A minibinder for an integron gene cassette protein

The target is a bacterial integron gene cassette protein, or possibly one domain of it. Its binding site runs along an exposed strand near the N-terminus and takes in the loop before that strand, an acidic patch on a helix, and several loops around the C-terminus.

Target sequence: MLNKSGFVEVIYMAKHEFGIMMDAPQQGKRYDEYEPWKYACISVDDAYLESVVERLTSIDFYWHTLSVKGKGLAYCGVTLVPPCSLKAFIDVIADNSELSELKKLLEKALSNNKWVIHYGL

Starting binder, 71 residues: MRKYLMRVTIDGRSYYFTMTVGEDGATATPSVQRDSDGRSPARSVSFEDLLAELEEVAEQLERAVEEVRRQ

Predicted structure:
Amino acid sequence: MLNKSGFVEVIYMAKHEFGIMMDAPQQGKRYDEYEPWKYACISVDDAYLESVVERLTSIDFYWHTLSVKGKGLAYCGVTLVPPCSLKAFIDVIADNSELSELKKLLEKALSNNKWVIHYGL
Amino acid sequence: MRKYLMRVTIDGRSYYFTMTVGEDGATATPSVQRDSDGRSPARSVSFEDLLAELEEVAEQLERAVEEVRRQ
């Protein structure tokens, strides 16, 4: 008889990860792997994004692949933010001081014409 | 409502969930952050259904929920 054992850990309050993609997403590739270190991601507390998420639903993003266009963040998935959507994203969060680090990351991506990857919850 | 990253380890394998805890109950959704299958958006499941699938750790999950509710 196999003795099954397990345990549960609450790790931290839920957060999102955002990073700049040095190379644009590849057509045909799925971005499913959790690799925040690859993109030097910053962490953003979910509570801060939750307050603005509805205002992002007018912005075009991609969810996991360039073949799936989505409105707003893939809240529980992977979002690929094209450079053309960065200005609108920045405008939504511009006045939120709690998102100032994210704003700086998005501004850097915009100025360098780079995509941003987002890992949701 | 509050959301937490939760890790359930069974026989050396880890599974990651976002646990959402409110006054009326809790739900858990597989998390993209440590799930190699991170092809979500995941369907949310009730905490009761999650416990049914994780029978060996059900007591630990109930304790975790109660702990975060007291915060």

All structures here are computed, and each outcome is read from a predicted score for the interface, with nothing measured.

The binder's first strand pairs with the target strand, with backbone hydrogen bonds running from binder K3 and target A14 at one end to binder D11 and target S5 at the other. The binder's second helix lies over target G6, V8 and V10, while a binder loop reaches target Y34 and G120. Mutations always refer to the binder, and each trial is built on, and compared with, the best design so far.

Trial 1 is V8N+Q33Y. Binder V8 rests against the target's own V8, while Q33 touches target Y34 and hydrogen bonds to target Y12 and the backbone of K15 and G120. The variant is inferior by the score. It has no reliably predicted pose, so we can only infer that a polar group suits the valine contact poorly, or that tyrosine cannot reproduce glutamine's bonds.

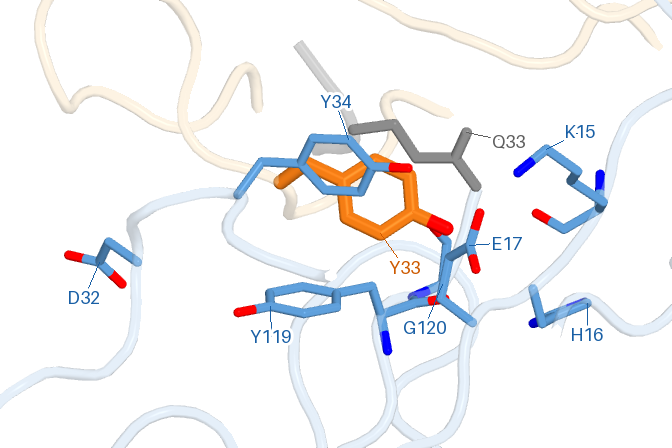
Q33Y laid onto the earlier design's pose, with the old side chain gray, the new one orange, and target residues including K15, Y34 and G120 blue. Dashes in these pictures mark polar contacts in a single prediction; the description keeps to bonds found in a majority of the models.

Trial 2, Q33W+S40T, replaces the same glutamine along with a loop serine that has no lasting target contact. By the score it is inferior, and the binder's placement is again uncertain. A bulky ring may fit badly where a slender amide reached the target backbone, though the threonine could contribute.

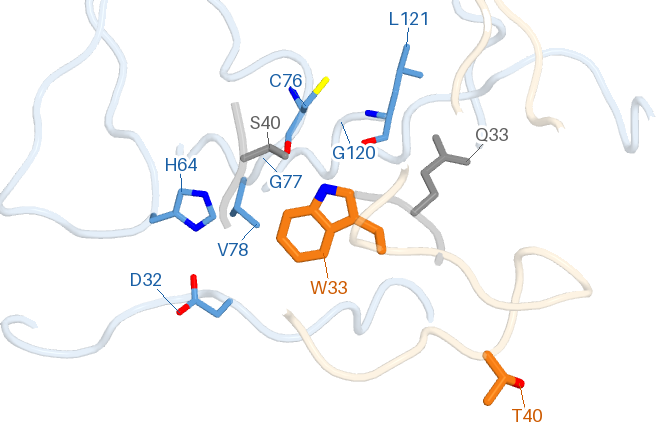
Q33W+S40T, with target C76, G77, V78 and G120.

In trial 3, M6R+D35G+E56A, the binder's methionine lies against target V8, its aspartate has no regular partner, and its glutamate grazes target K4 and S5. This combination scores as inferior, so the starting design stays. No dependable pose emerges, but placing a charge against a hydrophobic valine is a plausible cost.

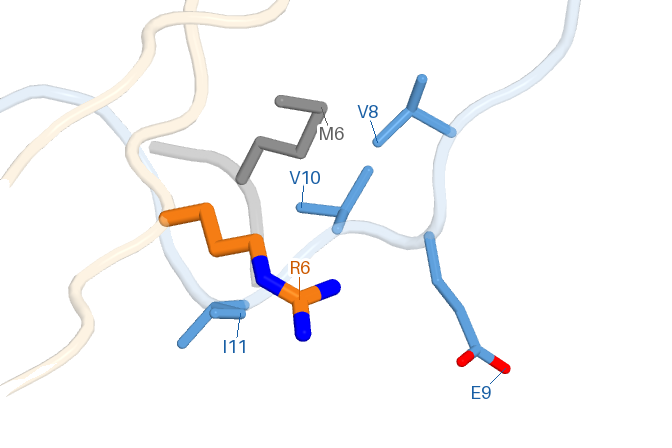
M6R beside target V8, E9, V10 and I11.

Trial 4 is D11E+E55P+L61F. Binder D11 hydrogen bonds to the backbone of target S5, E55 makes no consistent contact, and L61 just reaches target V8. The result is far superior by the score, and all three mutations are carried forward. Binder E11 now lies against target K4, where a longer acidic side chain may suit the lysine. Binder P55 and F61 touch little more than their predecessors, but could stiffen or repack the second helix. Elsewhere, binder M19 gains contact with target V10, and Q33 loses its bond to target Y12. No single mutation can be given the credit.

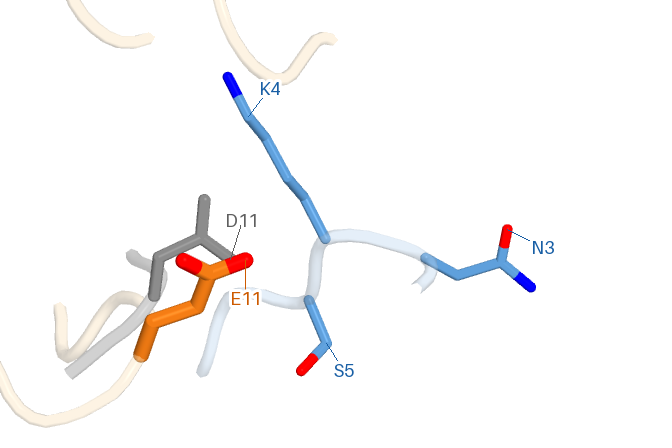
D11E with target N3, K4 and S5.

Trial 5, R2P+Q60I, changes an arginine resting on target M13 and a glutamine that touches target V8 and hydrogen bonds to the backbone of G6 and V8. The score puts it as far inferior. Binder I60 keeps the valine contact but cannot make the bonds, and P2 leaves target M13. Either loss could matter, as could proline's poor fit in a strand. New contacts from binder E11 to target S5 and binder Y16 to target I11 evidently do not compensate.

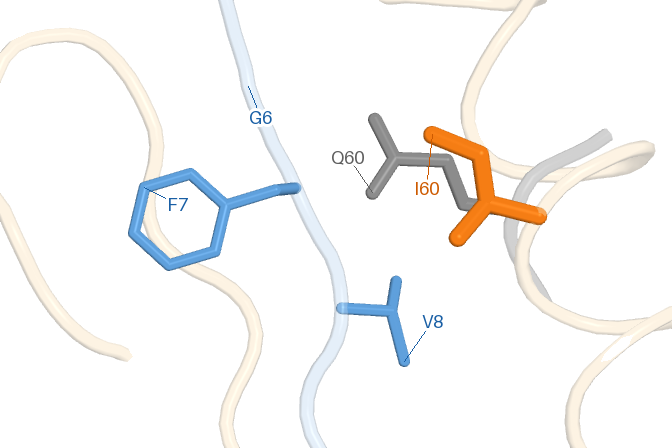
Q60I with target G6, F7 and V8.

Trial 6 makes three changes in the pairing strand, R2V+R7H+V8D. Binder R2 touches target M13, R7 forms a salt bridge with target E9 and leans on I11, and binder V8 meets target V8. This variant is far inferior by the score and cannot be placed with confidence. An aspartate facing a valine is a likely liability, echoing the asparagine in trial 1, although both arginines are lost too.

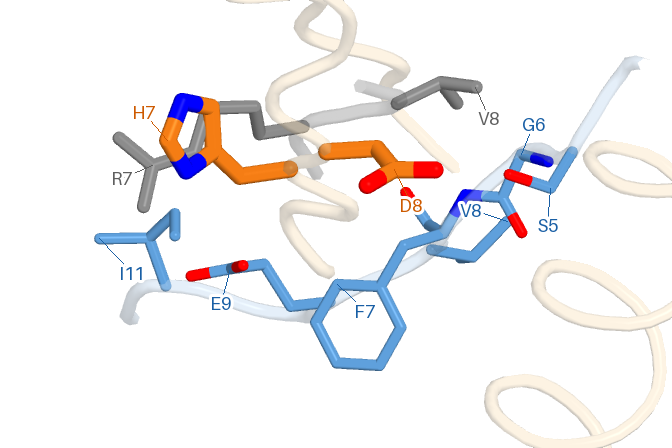
R7H+V8D laid onto the earlier design's pose, near target V8, E9 and I11.

Trial 7 is R7K+L54A+A64S. Besides the arginine bridging to target E9, it alters a leucine against target K4 and S5 and an alanine skimming target V8 and V10. The score is essentially unchanged, and the mutations are not kept. Binder K7 retains the backbone bond but loses the salt bridge, A54 still touches target K4, and S64 remains peripheral. Gains elsewhere, including a salt bridge from binder E11 to target K4, may balance the losses.

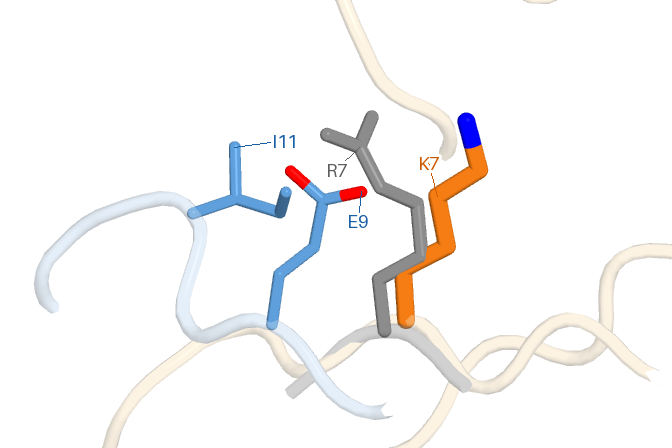
R7K with target E9 and I11.

In trial 8, I10L+E11W, the isoleucine only brushes target S5 and G6, while the glutamate lies along target K4. The pair is inferior by the score. Binder L10 stays marginal, W11 settles on target S5, and binder L54 loses its contact with target K4. The likely cost is weaker engagement of that lysine, with the complementary charge at position 11 gone.

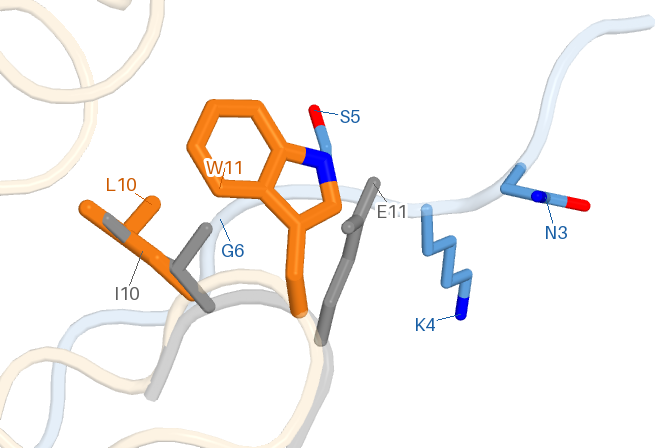
I10L+E11W beside target N3, K4, S5 and G6.

Trial 9 is R2L+Y4R+A64R. Binder R2 and Y4 both touch target M13, Y4 also covers target V10, and A64 sits lightly over target V8 and V10. It comes out inferior by the score. Binder L2 loses the methionine contact, R4 keeps the tyrosine's partners, and R64 touches target V10 and bonds to the backbone of target V8. Two added charges beside a hydrophobic patch may outweigh that new bond.

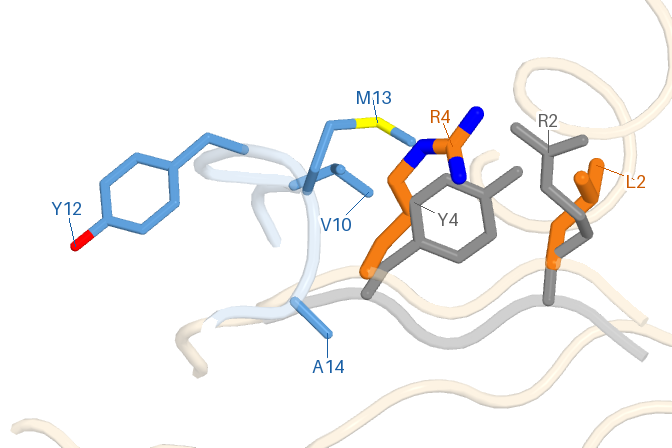
R2L+Y4R with target V10, Y12, M13 and A14.

Trial 10, M6I+T18L+F61W, replaces a methionine on target V8, a threonine on target L121, and a phenylalanine at the fringe of target V8. By the score the variant is far inferior. There is no trustworthy pose to explain why, though a branched isoleucine or a larger tryptophan could upset packing between the binder's strand and helix.

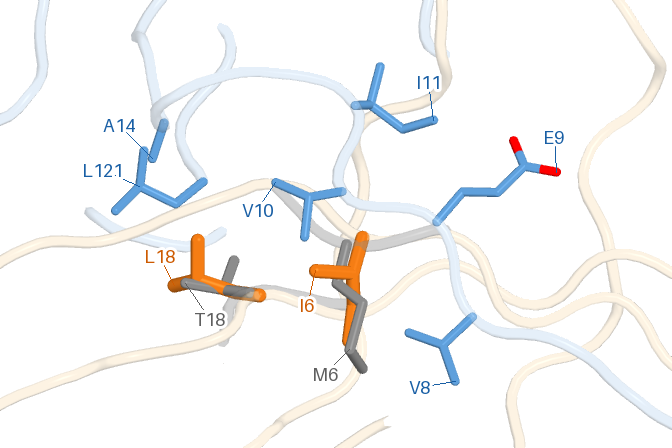
M6I+T18L with target V8, V10, A14 and L121.

Trial 11 is R34M+A64V, changing the arginine that lies against target Y34 and the alanine near target V8 and V10. It scores as inferior. Binder V64 makes fuller contact with both valines, while M34 nearly loses the tyrosine. The weakened loop contact may be responsible, or position 64 may prefer a small residue, which would fit the serine and arginine variants too.

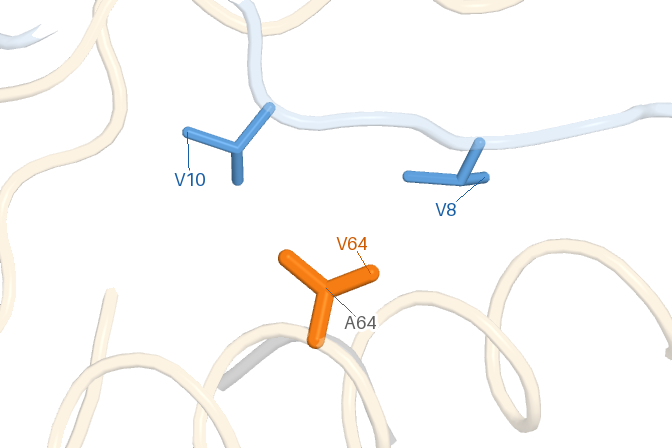
A64V with target V8 and V10.

Trial 12, Y4V+R34L+Q60I, alters the tyrosine over target V10 and M13, the arginine on target Y34, and the glutamine bonded to target G6 and V8. The outcome is far inferior by the score, with no reliable placement. Reduced hydrophobic cover and the missing amide are both plausible causes, but the three effects cannot be separated.

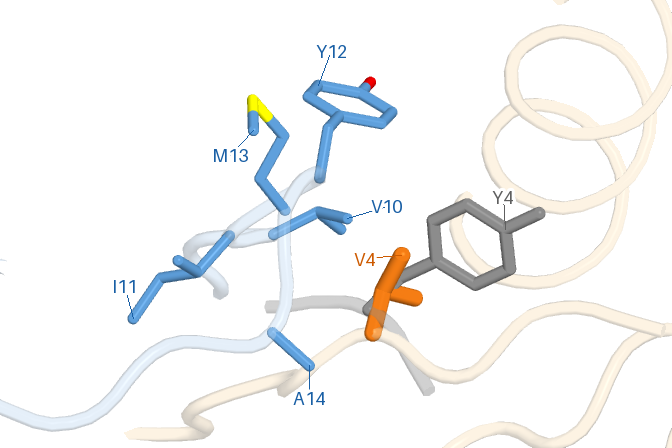
Y4V beside target V10, Y12 and M13.

Trial 13 is K3H+I10N+Q60L. Binder K3 forms salt bridges with target D46 and E50, I10 grazes target S5 and G6, and Q60 bonds to the target backbone. This set is far inferior by the score. Binder H3 keeps the backbone bond to target A14 and touches D46 and L121, but the salt bridges vanish. Binder N10 has no stable contact, and L60 meets target L2 and V8 without hydrogen bonding. A mostly neutral histidine probably serves the acidic patch poorly, and position 60 again lacks its amide.

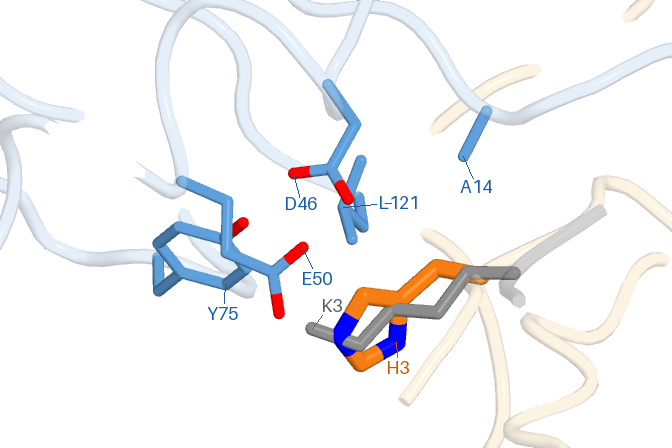
K3H with target A14, D46, E50 and L121.

Trial 14, E11D+Q33F, shortens the glutamate on target K4 and replaces the glutamine, which in the best design so far touches and hydrogen bonds to target Y34. The score ranks it far inferior. Binder D11 scarcely reaches target K4 and S5, whereas F33 spreads across target Y34, C76, G77, V78, Y119 and G120. That broad contact apparently cannot make up for the lost hydrogen bond, the shorter acid, or both.

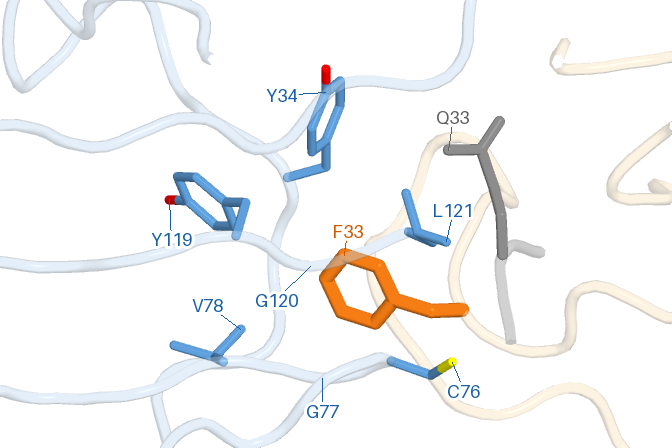
Q33F, with the old binder laid onto the new pose, among target Y34, C76, G77, V78, Y119 and G120.

Trial 15 is L54S+Q60N. The leucine rests on target K4 and S5, and the glutamine bonds to the backbone of target G6 and V8. The variant is superior by the score, and both mutations are kept. Binder S54 hydrogen bonds to the backbone of target K4 and G6, while N60 keeps the bond to target G6 and still touches V8. Binder Q33 regains its bond to target Y12, and V57 its contact with target G6. Small polar side chains probably suit this exposed backbone, though neither mutation is tested alone.

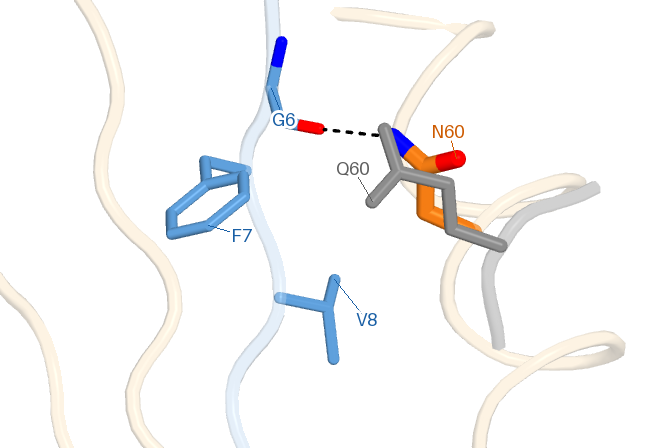
Q60N with target G6, F7 and V8.

Trial 16 is L5V+Q33R+V68K. Binder L5 pairs with and lies against target I11 and Y12, Q33 bonds to target Y12, K15 and G120, and V68 touches target V10. The result is comparable by the score, so the best design so far stands. Binder V5 keeps its backbone bonds but loses side-chain contact with target I11, and K68 still touches target V10. Binder R33 keeps the bonds to target K15 and G120, trading the one to Y12 for a salt bridge with target E17. Gains and losses may simply cancel.

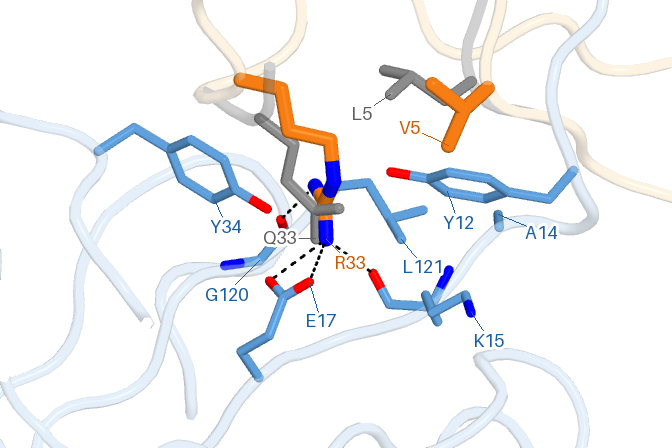
L5V+Q33R with target Y12, K15, E17, Y34 and G120.

The best design overall comes from trial 15. It carries D11E+L54S+E55P+Q60N+L61F, is far superior to the start by the score, and has a confidently predicted interface.

Final sequence: MRKYLMRVTIEGRSYYFTMTVGEDGATATPSVQRDSDGRSPARSVSFEDLLAESPEVAENFERAVEEVRRQ

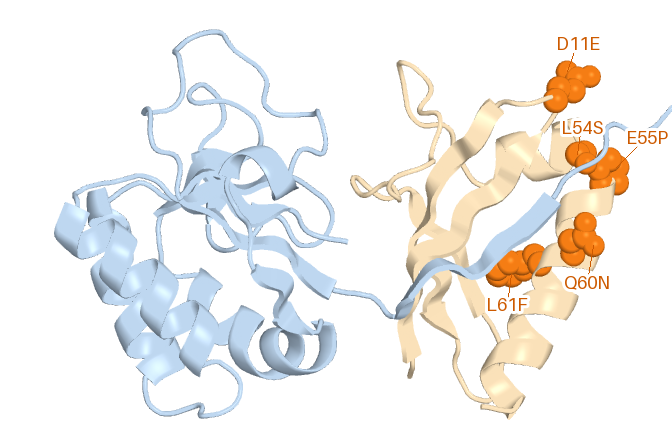
The final complex, with the target pale blue, the binder pale orange, and side chains that differ from the start as orange spheres.

The predictions favor a binder strand paired along target F7 to A14, with side chains matched to each part of the site, although these preferences are inferred from combined mutations. Binder K3 supplies a positive charge for target D46 and E50, and R7 does so for target E9, with lysine apparently tolerated there. Binder Y4, M6 and M19 give hydrophobic cover to target V8, V10 and M13, while L5 lies on target I11 and Y12. At the target's N-terminal loop, the favored arrangement is a glutamate at binder position 11, joining binder E53 around target K4, with a serine at 54 and an amide at 60 bonding to the target backbone. At the other end, it is a flexible hydrogen bond donor at binder position 33 and an arginine at 34 against target Y34.

The predictions argue against aromatic rings at binder position 33, hydrophobic replacements at 34 or 60, polar or charged residues at 6 and 8, larger residues at 64, and giving up R2 or K3. Across this site, they favor keeping hydrogen bonds and matched charges over adding bulk.